# Mutating a minibinder against an F5/8 type C domain

The target was an animal protein containing an F5/8 type C domain. Its binding site consisted mostly of loops, with aromatic side chains among histidines and acidic residues.

Target sequence: MFDLALLSAGACIAEVTSSDVNYPPENIIDGTNETFWTTTGLYPQHFIISFTSPVLIQTVEIKCVNVKGLLVDRSVQNVPEDFERIQKRVLDHVEGQQQTEEFQLADDTTAQHLKFTITSGHDHFAAVYRVHVNGRAVHQSM

Starting binder, with 65 residues: QEFYDFFKEFREYLEEIGVDEIPKDMVKSFKKGLKSNDPAVKKLYEPFYRFFVDVYGEDFIKLIQ

Structure prediction before any mutation:
């Protein structure tokens, strides 16, 4: 099992609703907890992580600040469309510190895209420092 | 679209509310974030502090002192 949500592994940010050039959404998948993407608009805000091919996901972990309502959706399509809800959370406030939330997913959870939607926050803005997606590429015999 | 103007969406919203309409729990989060022992958290709050000062002026500085 590997972290699939890394630029070095070929993952990318397919879409984001708001961004500052100094804190781009690629900071979510650069492999460090020290850089971040921050929202620069009103909630809801989202970003989409796309993998190079379908993956089988065991766990997702997110490190963030000021996130309250969080939705996680998956898509198995070739394009980031037709999302299905896989997680819904309300994260506890941790003033002045990073939040960590981990999701254990069902055994057959496959995706080519993951959409993370921040529906509300503990402040006017929120940030995401890291998303860790532990899983493996789906190997197809054709 | 892919390159937003800095805080464009926030500016329109903040210009409609007064500094005294900022919820007190959000003011508390600002204070704690700016003084955080985690440098990555402090780095998050610094540009938002500057932005709120740009919108509200010294009234925001007083509010979070």
């Amino acid at each position: 099992m590997f972290d699939l949500a890394l630029l070095s592994a070929g993952a990318c940010i397919a879409e984001v609703t708001s961004s500052d050039v100094n804190y781009p959404p690629e900071n979510i998948i650069d492999g460090t907890n020290e850089t971040f993407w921050t929202t620069t608009g009103l909630y809801p805000q989202h970003f989409i992580i796309s993998f190079t091919s379908p993956v089988l996901i065991q766990t997702v972990e997110i490190k963030c600040v000021n996130v309250k309502g969080l939705l996680v959706d998956r898509s198995v399509q070739n394009v980031p469309e037709d999302f299905e809800r896989i997680q819904k959370r309300v994260l506890d406030h941790v003033e002045g510190q990073q939040q960590t939330e981990e999701f254990q997913l069902a055994d057959d959870t496959t995706a080519q895209h993951l959409k993370f939607t921040i529906t509300s926050g503990h402040d006017h803005f929120a940030a995401v420092y890291r998303v860790h997606v532990n899983g493996r590429a789906v190997h197809q015999s054709m | 679209q892919e390159f937003y103007d800095f805080f464009k969406e926030f500016r329109e919203y903040l210009e409609e509310i007064g500094v005294d309409e900022i919820p007190k729990d959000m003011v508390k989060s600002f204070k704690k974030g700016l003084k955080s022992n985690d440098p990555a958290v402090k780095k998050l709050y610094e540009p938002f502090y500057r932005f709120f000062v740009d919108v509200y002026g010294e009234d925001f500085i007083k509010l979070i002192q």

Each mutant was built on the current lead, the best binder so far. All structures and effects on binding came from a prediction model, so they are plausible guesses rather than measurements.

## 1. F10N and Y45I

Phe10, in binder helix 1, touched target Thr40, Gly41, Leu42 and His124. Tyr45, in helix 3, hydrogen-bonded to target Asn66 and leaned on Phe125. The pair was predicted to impair binding severely. No reliable pose emerged, and either lost ring could have been responsible.

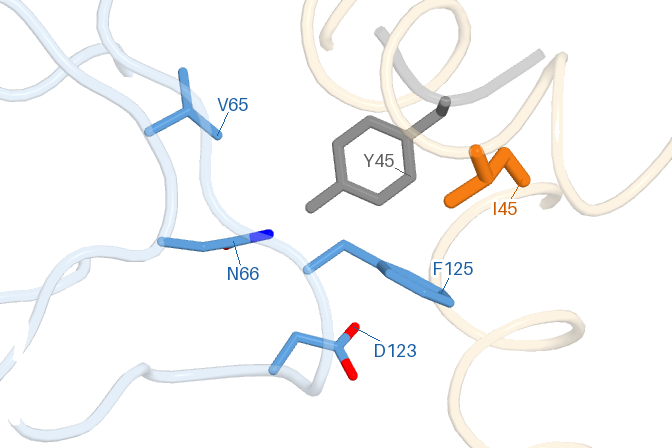
Y45I near target Asn66 and Phe125, with the old side chain gray, the new one orange and target residues blue. In every panel, a dashed line is a polar contact in that particular model; a bond that most other predictions lack is treated as absent in the text.

## 2. E9S and V41W

Binder Glu9 grazed target Leu42, while Val41, in helix 3, rested against target Gly96 and Gln97. This mutant was a far poorer predicted binder. It could not be placed convincingly, perhaps because tryptophan was too bulky to fit against that loop.

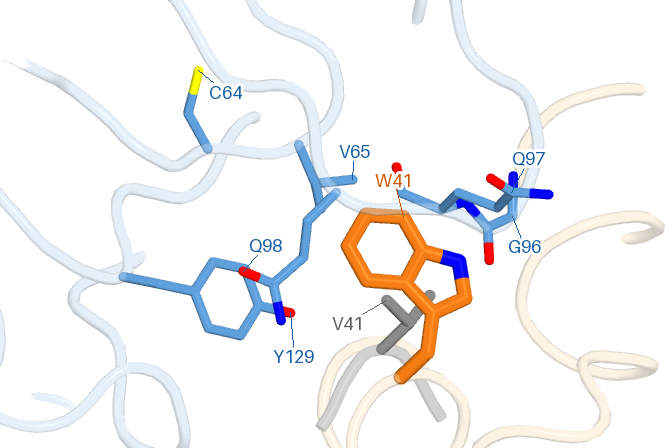
V41W laid onto the earlier pose, near target Gly96 and Gln97.

## 3. K28F

Lys28, in binder helix 2, formed a salt bridge with target Glu95. Phenylalanine was expected to hurt. Its ring still touched Glu95, but the binder shifted and lost a hydrogen bond to target His93. Charge loss or the shift may have been to blame.

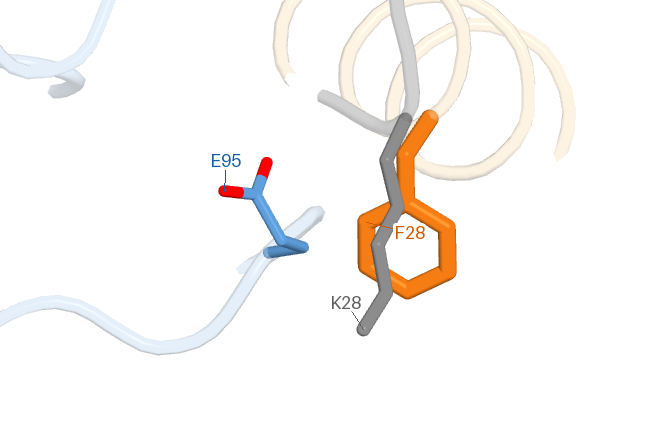
K28F beside target Glu95.

## 4. K32H and F48T

Binder Lys32 touched target Glu95, and Phe48, in helix 3, lay against target Thr38 and Phe125. The modelled interface deteriorated sharply. Histidine kept the Glu95 contact, but threonine reached only Phe125, and binder Lys28 lost its salt bridge. Removing the large ring plausibly left a gap, though neither mutation was tested alone.

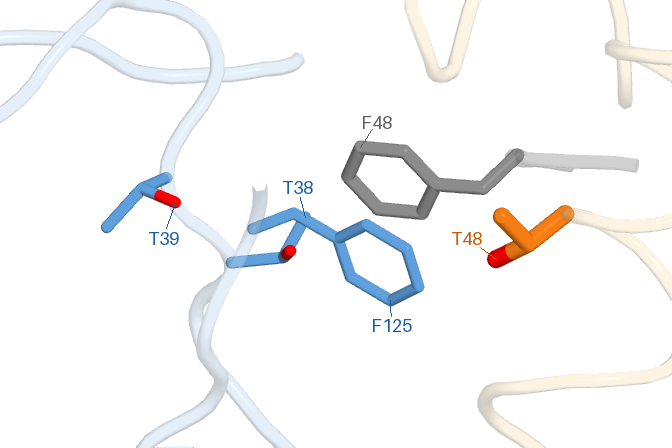
F48T beside target Thr38 and Phe125.

## 5. Y13R

Tyr13, in binder helix 1, rested on target Leu42 and His124. Arginine was predicted to diminish binding. It found no stable partner, the pose shifted, and binder Phe10 lost those same target residues. The tyrosine probably helped seat this helix.

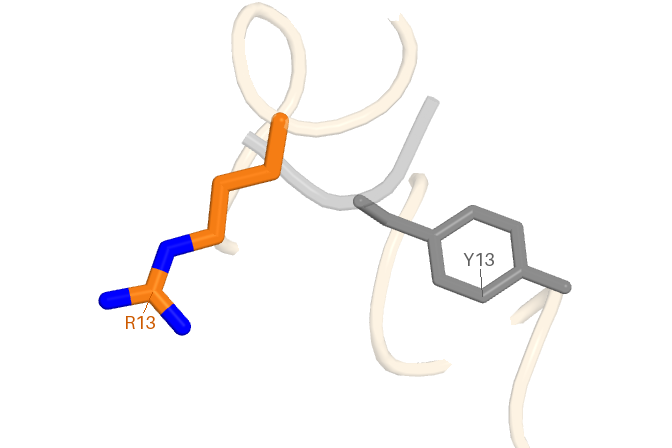
Y13R, with the old binder laid onto the new pose.

## 6. F6K and S29H

Binder Phe6 had no consistent target contact, while Ser29, in helix 2, hydrogen-bonded to target His93. The modelled interface improved, and this mutant became the current lead.

Binder His29 hydrogen-bonded to target His93 and Glu95 and nestled against His122, whereas Lys6 only skimmed the surface. Elsewhere in the binder, Phe3 gained contacts and Lys28 lost its salt bridge. Histidine's longer reach and polar ring offered a likely explanation, but its contribution was not isolated.

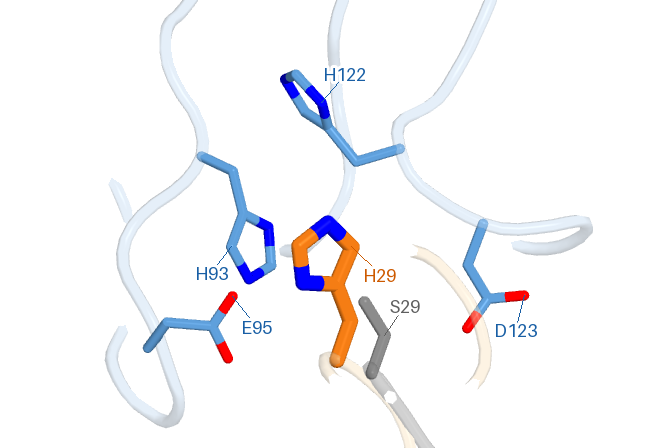
S29H among target His93, Glu95 and His122.

## 7. E2L and G33N

Binder Glu2 brushed target Asp20 and Asn22, and Gly33, in helix 2, had no regular partner. Together the mutations were expected to hurt. Binder Asn33 hydrogen-bonded to the backbone of target Gly96, but Leu2 made no lasting contact and His29 lost its bond to target Glu95. The new bond may not have repaid the losses.

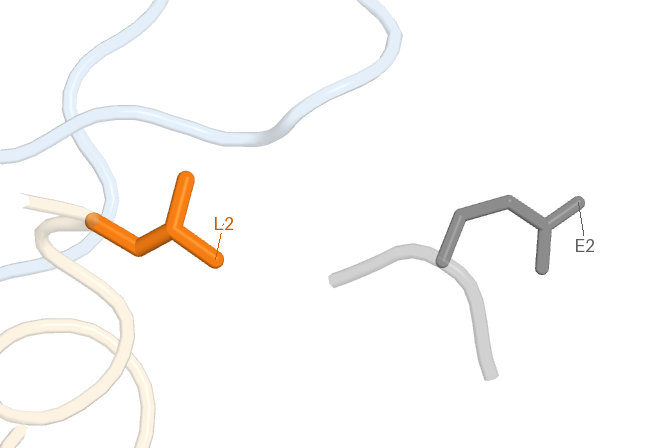
E2L, with the old binder laid onto the new pose.

## 8. G33H and A40K

Binder Gly33 was mutated again, alongside Ala40 in helix 3, which touched target Glu34 and bonded to Tyr129 through its backbone. The result was a much poorer predicted binder. Histidine reached target Glu95 and Gly96, but lysine lost alanine's contacts and the pose moved. Either larger side chain could have crowded a close approach.

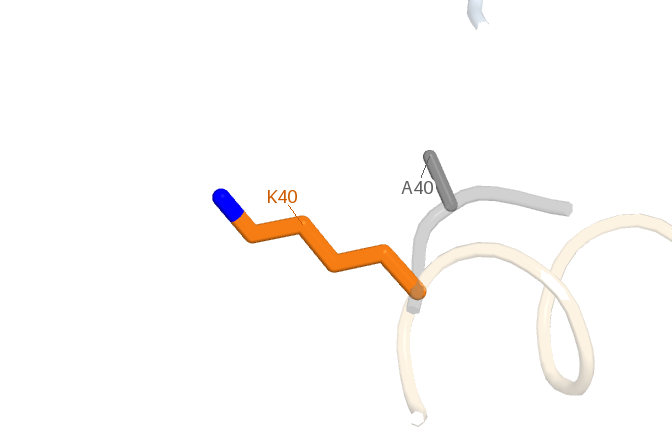
A40K, with the old binder laid onto the new pose.

## 9. K6L and Y13N

Binder Lys6 lightly touched target Ser19, Asp20 and Thr40, while Tyr13 met target Leu42. The pair was predicted to impair binding. Leucine settled against Asp20 and asparagine kept the Leu42 contact, but binder Phe3 lost target Asp20 and Tyr23. Helix 1 may have fitted less snugly overall.

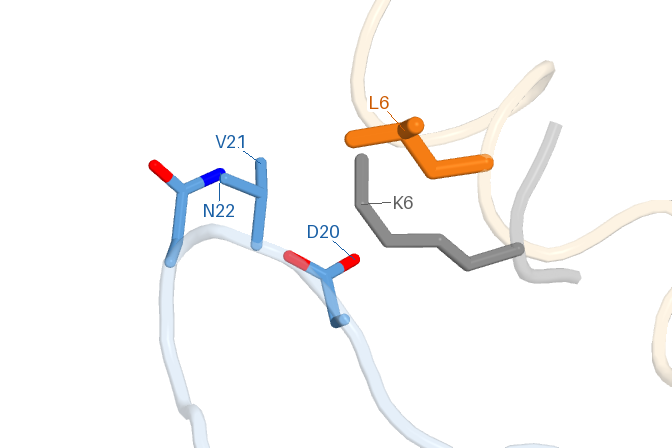
K6L near target Asp20, with the old binder laid onto the new pose.

## 10. S36E and Y45F

Ser36, in a binder loop, hydrogen-bonded to the backbone of target Gly96. Binder Tyr45 contacted target Val65, Asn66 and Phe125. The modelled interface deteriorated badly, leaving no trustworthy pose. Each mutation removed a hydroxyl, so either lost hydrogen bond might have mattered.

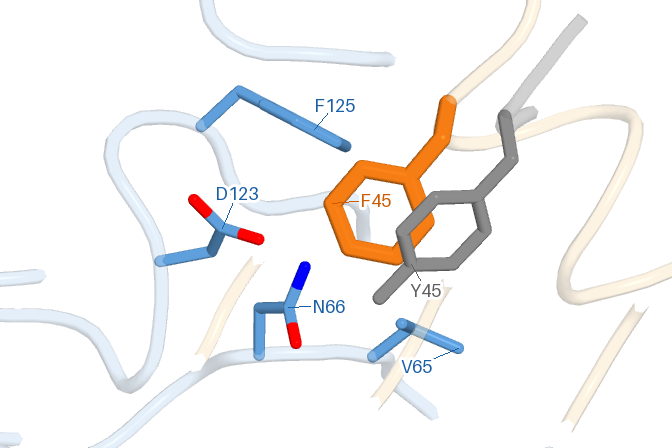
Y45F laid onto the earlier pose, near target Val65, Asn66 and Phe125.

## 11. F10Y and Y45L

Binder Phe10 now touched target His124, and Tyr45 retained its bond to target Asn66. These mutations were expected to hurt greatly. No dependable pose was found. Leucine, lacking both ring and hydroxyl, seemed the likelier cause.

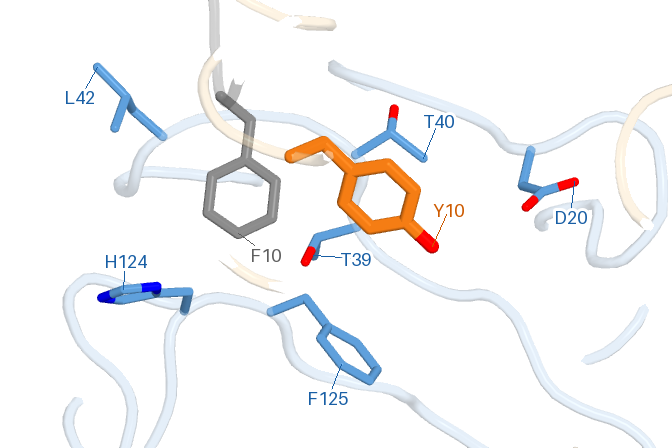
F10Y near target Leu42, His124 and Phe125.

## 12. F10Y and K28Y

Binder Phe10 and Lys28 lay against target His124 and Glu95, respectively. Predicted binding was essentially unchanged, and the current lead stayed. Tyr10 added a hydrogen bond to His124 and contact with target Leu42, while Tyr28 still touched Glu95. Both seemed tolerated, pointing to Y45L as the previous mutant's problem.

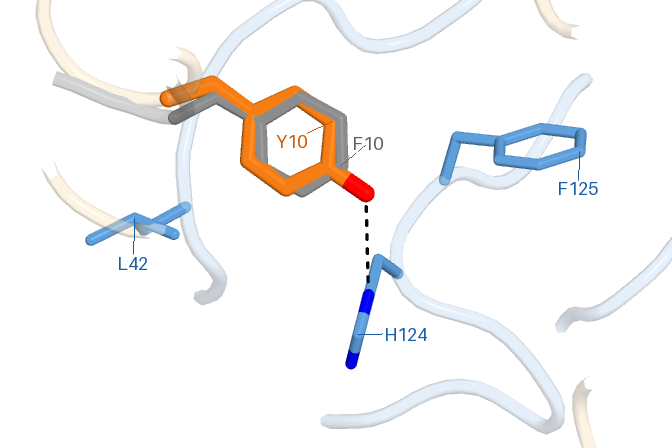
F10Y beside target Leu42 and His124.

## 13. E2Y and Y45N

Binder Glu2 skimmed target Asp20 and Asn22, while Tyr45 engaged target Val65, Asn66 and Phe125. This combination was predicted to diminish binding drastically. The binder had no convincing placement, as with every Tyr45 replacement. Asparagine can hydrogen-bond, but was probably too short to stand in for tyrosine.

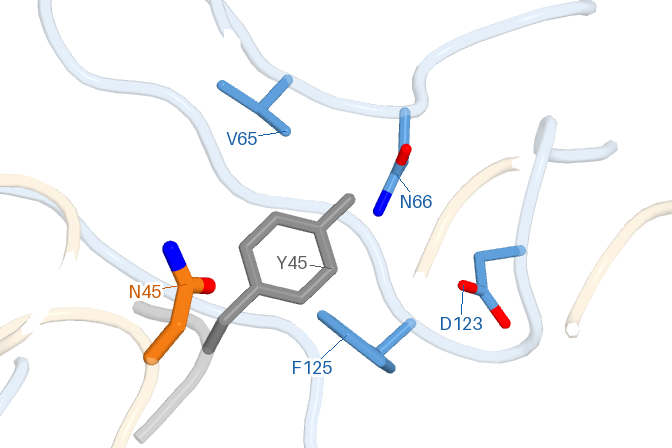
Y45N laid onto the earlier pose, near target Asn66 and Phe125.

## 14. F7Y and D38Q

Phe7, in binder helix 1, touched target Thr40, and Asp38, in a binder loop, hydrogen-bonded to target Gln98. The pair was predicted to boost binding and joined the current lead.

Tyrosine kept the Thr40 contact and hydrogen-bonded to target Asp20, while glutamine settled against target Gln97. A hydroxyl suits a nearby carboxylate, although either mutation could have supplied the gain.

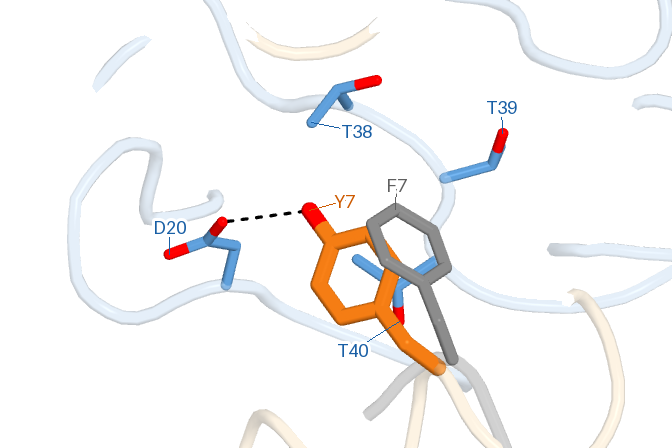
F7Y beside target Asp20 and Thr40.

## 15. Y13G

Binder Tyr13 lay across target Leu42 and His124. Glycine made a poorer predicted binder. It held neither contact, although binder Phe10 gained target Thr40 and Gly41. As with arginine, lost ring packing was a likely cause, and glycine also tends to destabilize helices.

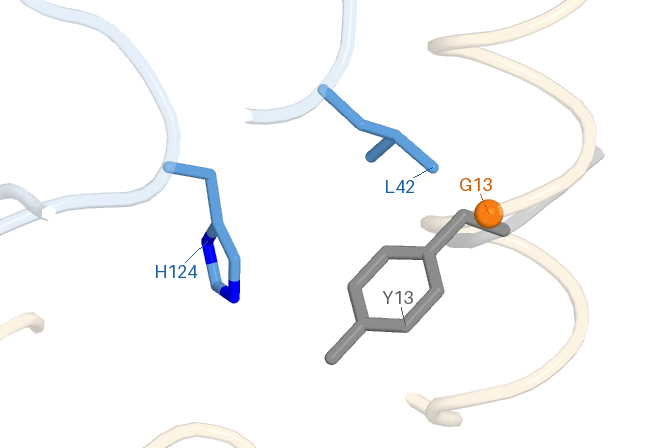
Y13G beside target Leu42 and His124.

## 16. F10Y and A40P

Binder Phe10 touched target His124, and Ala40 sat against target Glu34 and Tyr129. The modelled interface deteriorated. The contacts did not explain why: proline preserved alanine's, and tyrosine added target Leu42 and Phe125. Since F10Y had seemed harmless earlier, proline's rigid backbone was the likelier suspect.

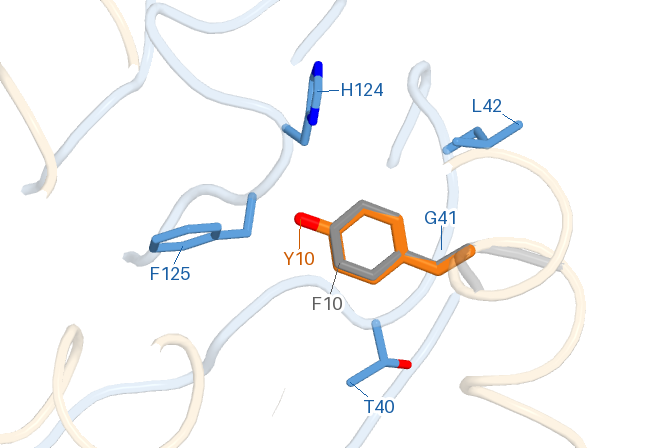
F10Y among target Leu42, His124 and Phe125.

## 17. Y7R

Binder Tyr7 hydrogen-bonded to target Asp20 and touched Thr40. Arginine was predicted to improve binding, making this mutant the current lead. It stayed against both residues and formed a salt bridge with Asp20. This mutation came alone, so the gain belonged to it, probably through charge pairing.

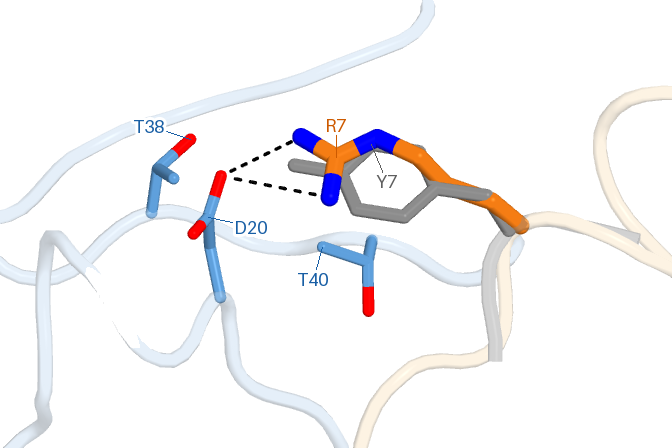
Y7R beside target Asp20 and Thr40.

## The final design

The best design was mutant 17, carrying F6K, F7R, S29H and D38Q. It was a far better predicted binder than the starting design, with a confidently modelled interface.

Final sequence: QEFYDKRKEFREYLEEIGVDEIPKDMVKHFKKGLKSNQPAVKKLYEPFYRFFVDVYGEDFIKLIQ

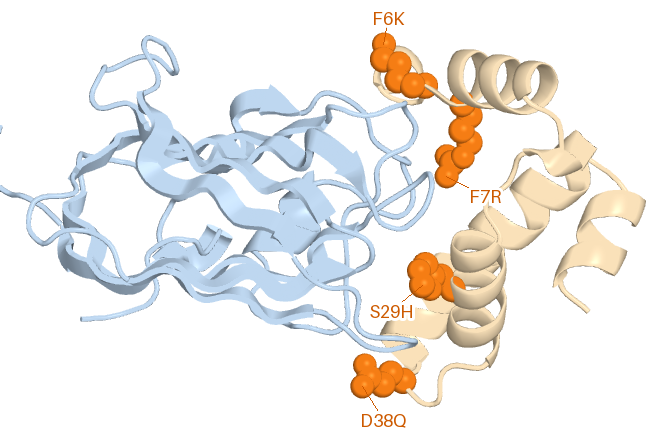
The final complex, with the target pale blue, the binder pale orange and side chains that differ from the start as orange spheres.

## What this target wants from a binder

The predictions favored a hydrophobic center around target Phe125, supplied by binder Phe30, Leu44, Tyr45, Phe48 and Phe52. Of these, only Tyr45 and Phe48 were mutated, always alongside another position and always with large predicted losses. Position 45 appeared to need tyrosine, whose hydroxyl could reach target Asn66.

Around that center, the models favored matched polar groups: arginine at binder position 7 for target Asp20 and, less certainly, histidine at 29 for target His93 and Glu95. They also favored keeping aromatic rings at binder positions 10 and 13, near target Leu42 and His124. A positive charge at 28 seemed dispensable in a lead carrying His29.

The predictions argued against shrinking the interface aromatics and, on the evidence of paired mutations only, against enlarging binder Gly33, Ser36, Ala40 or Val41, where small residues probably let the two proteins sit close together.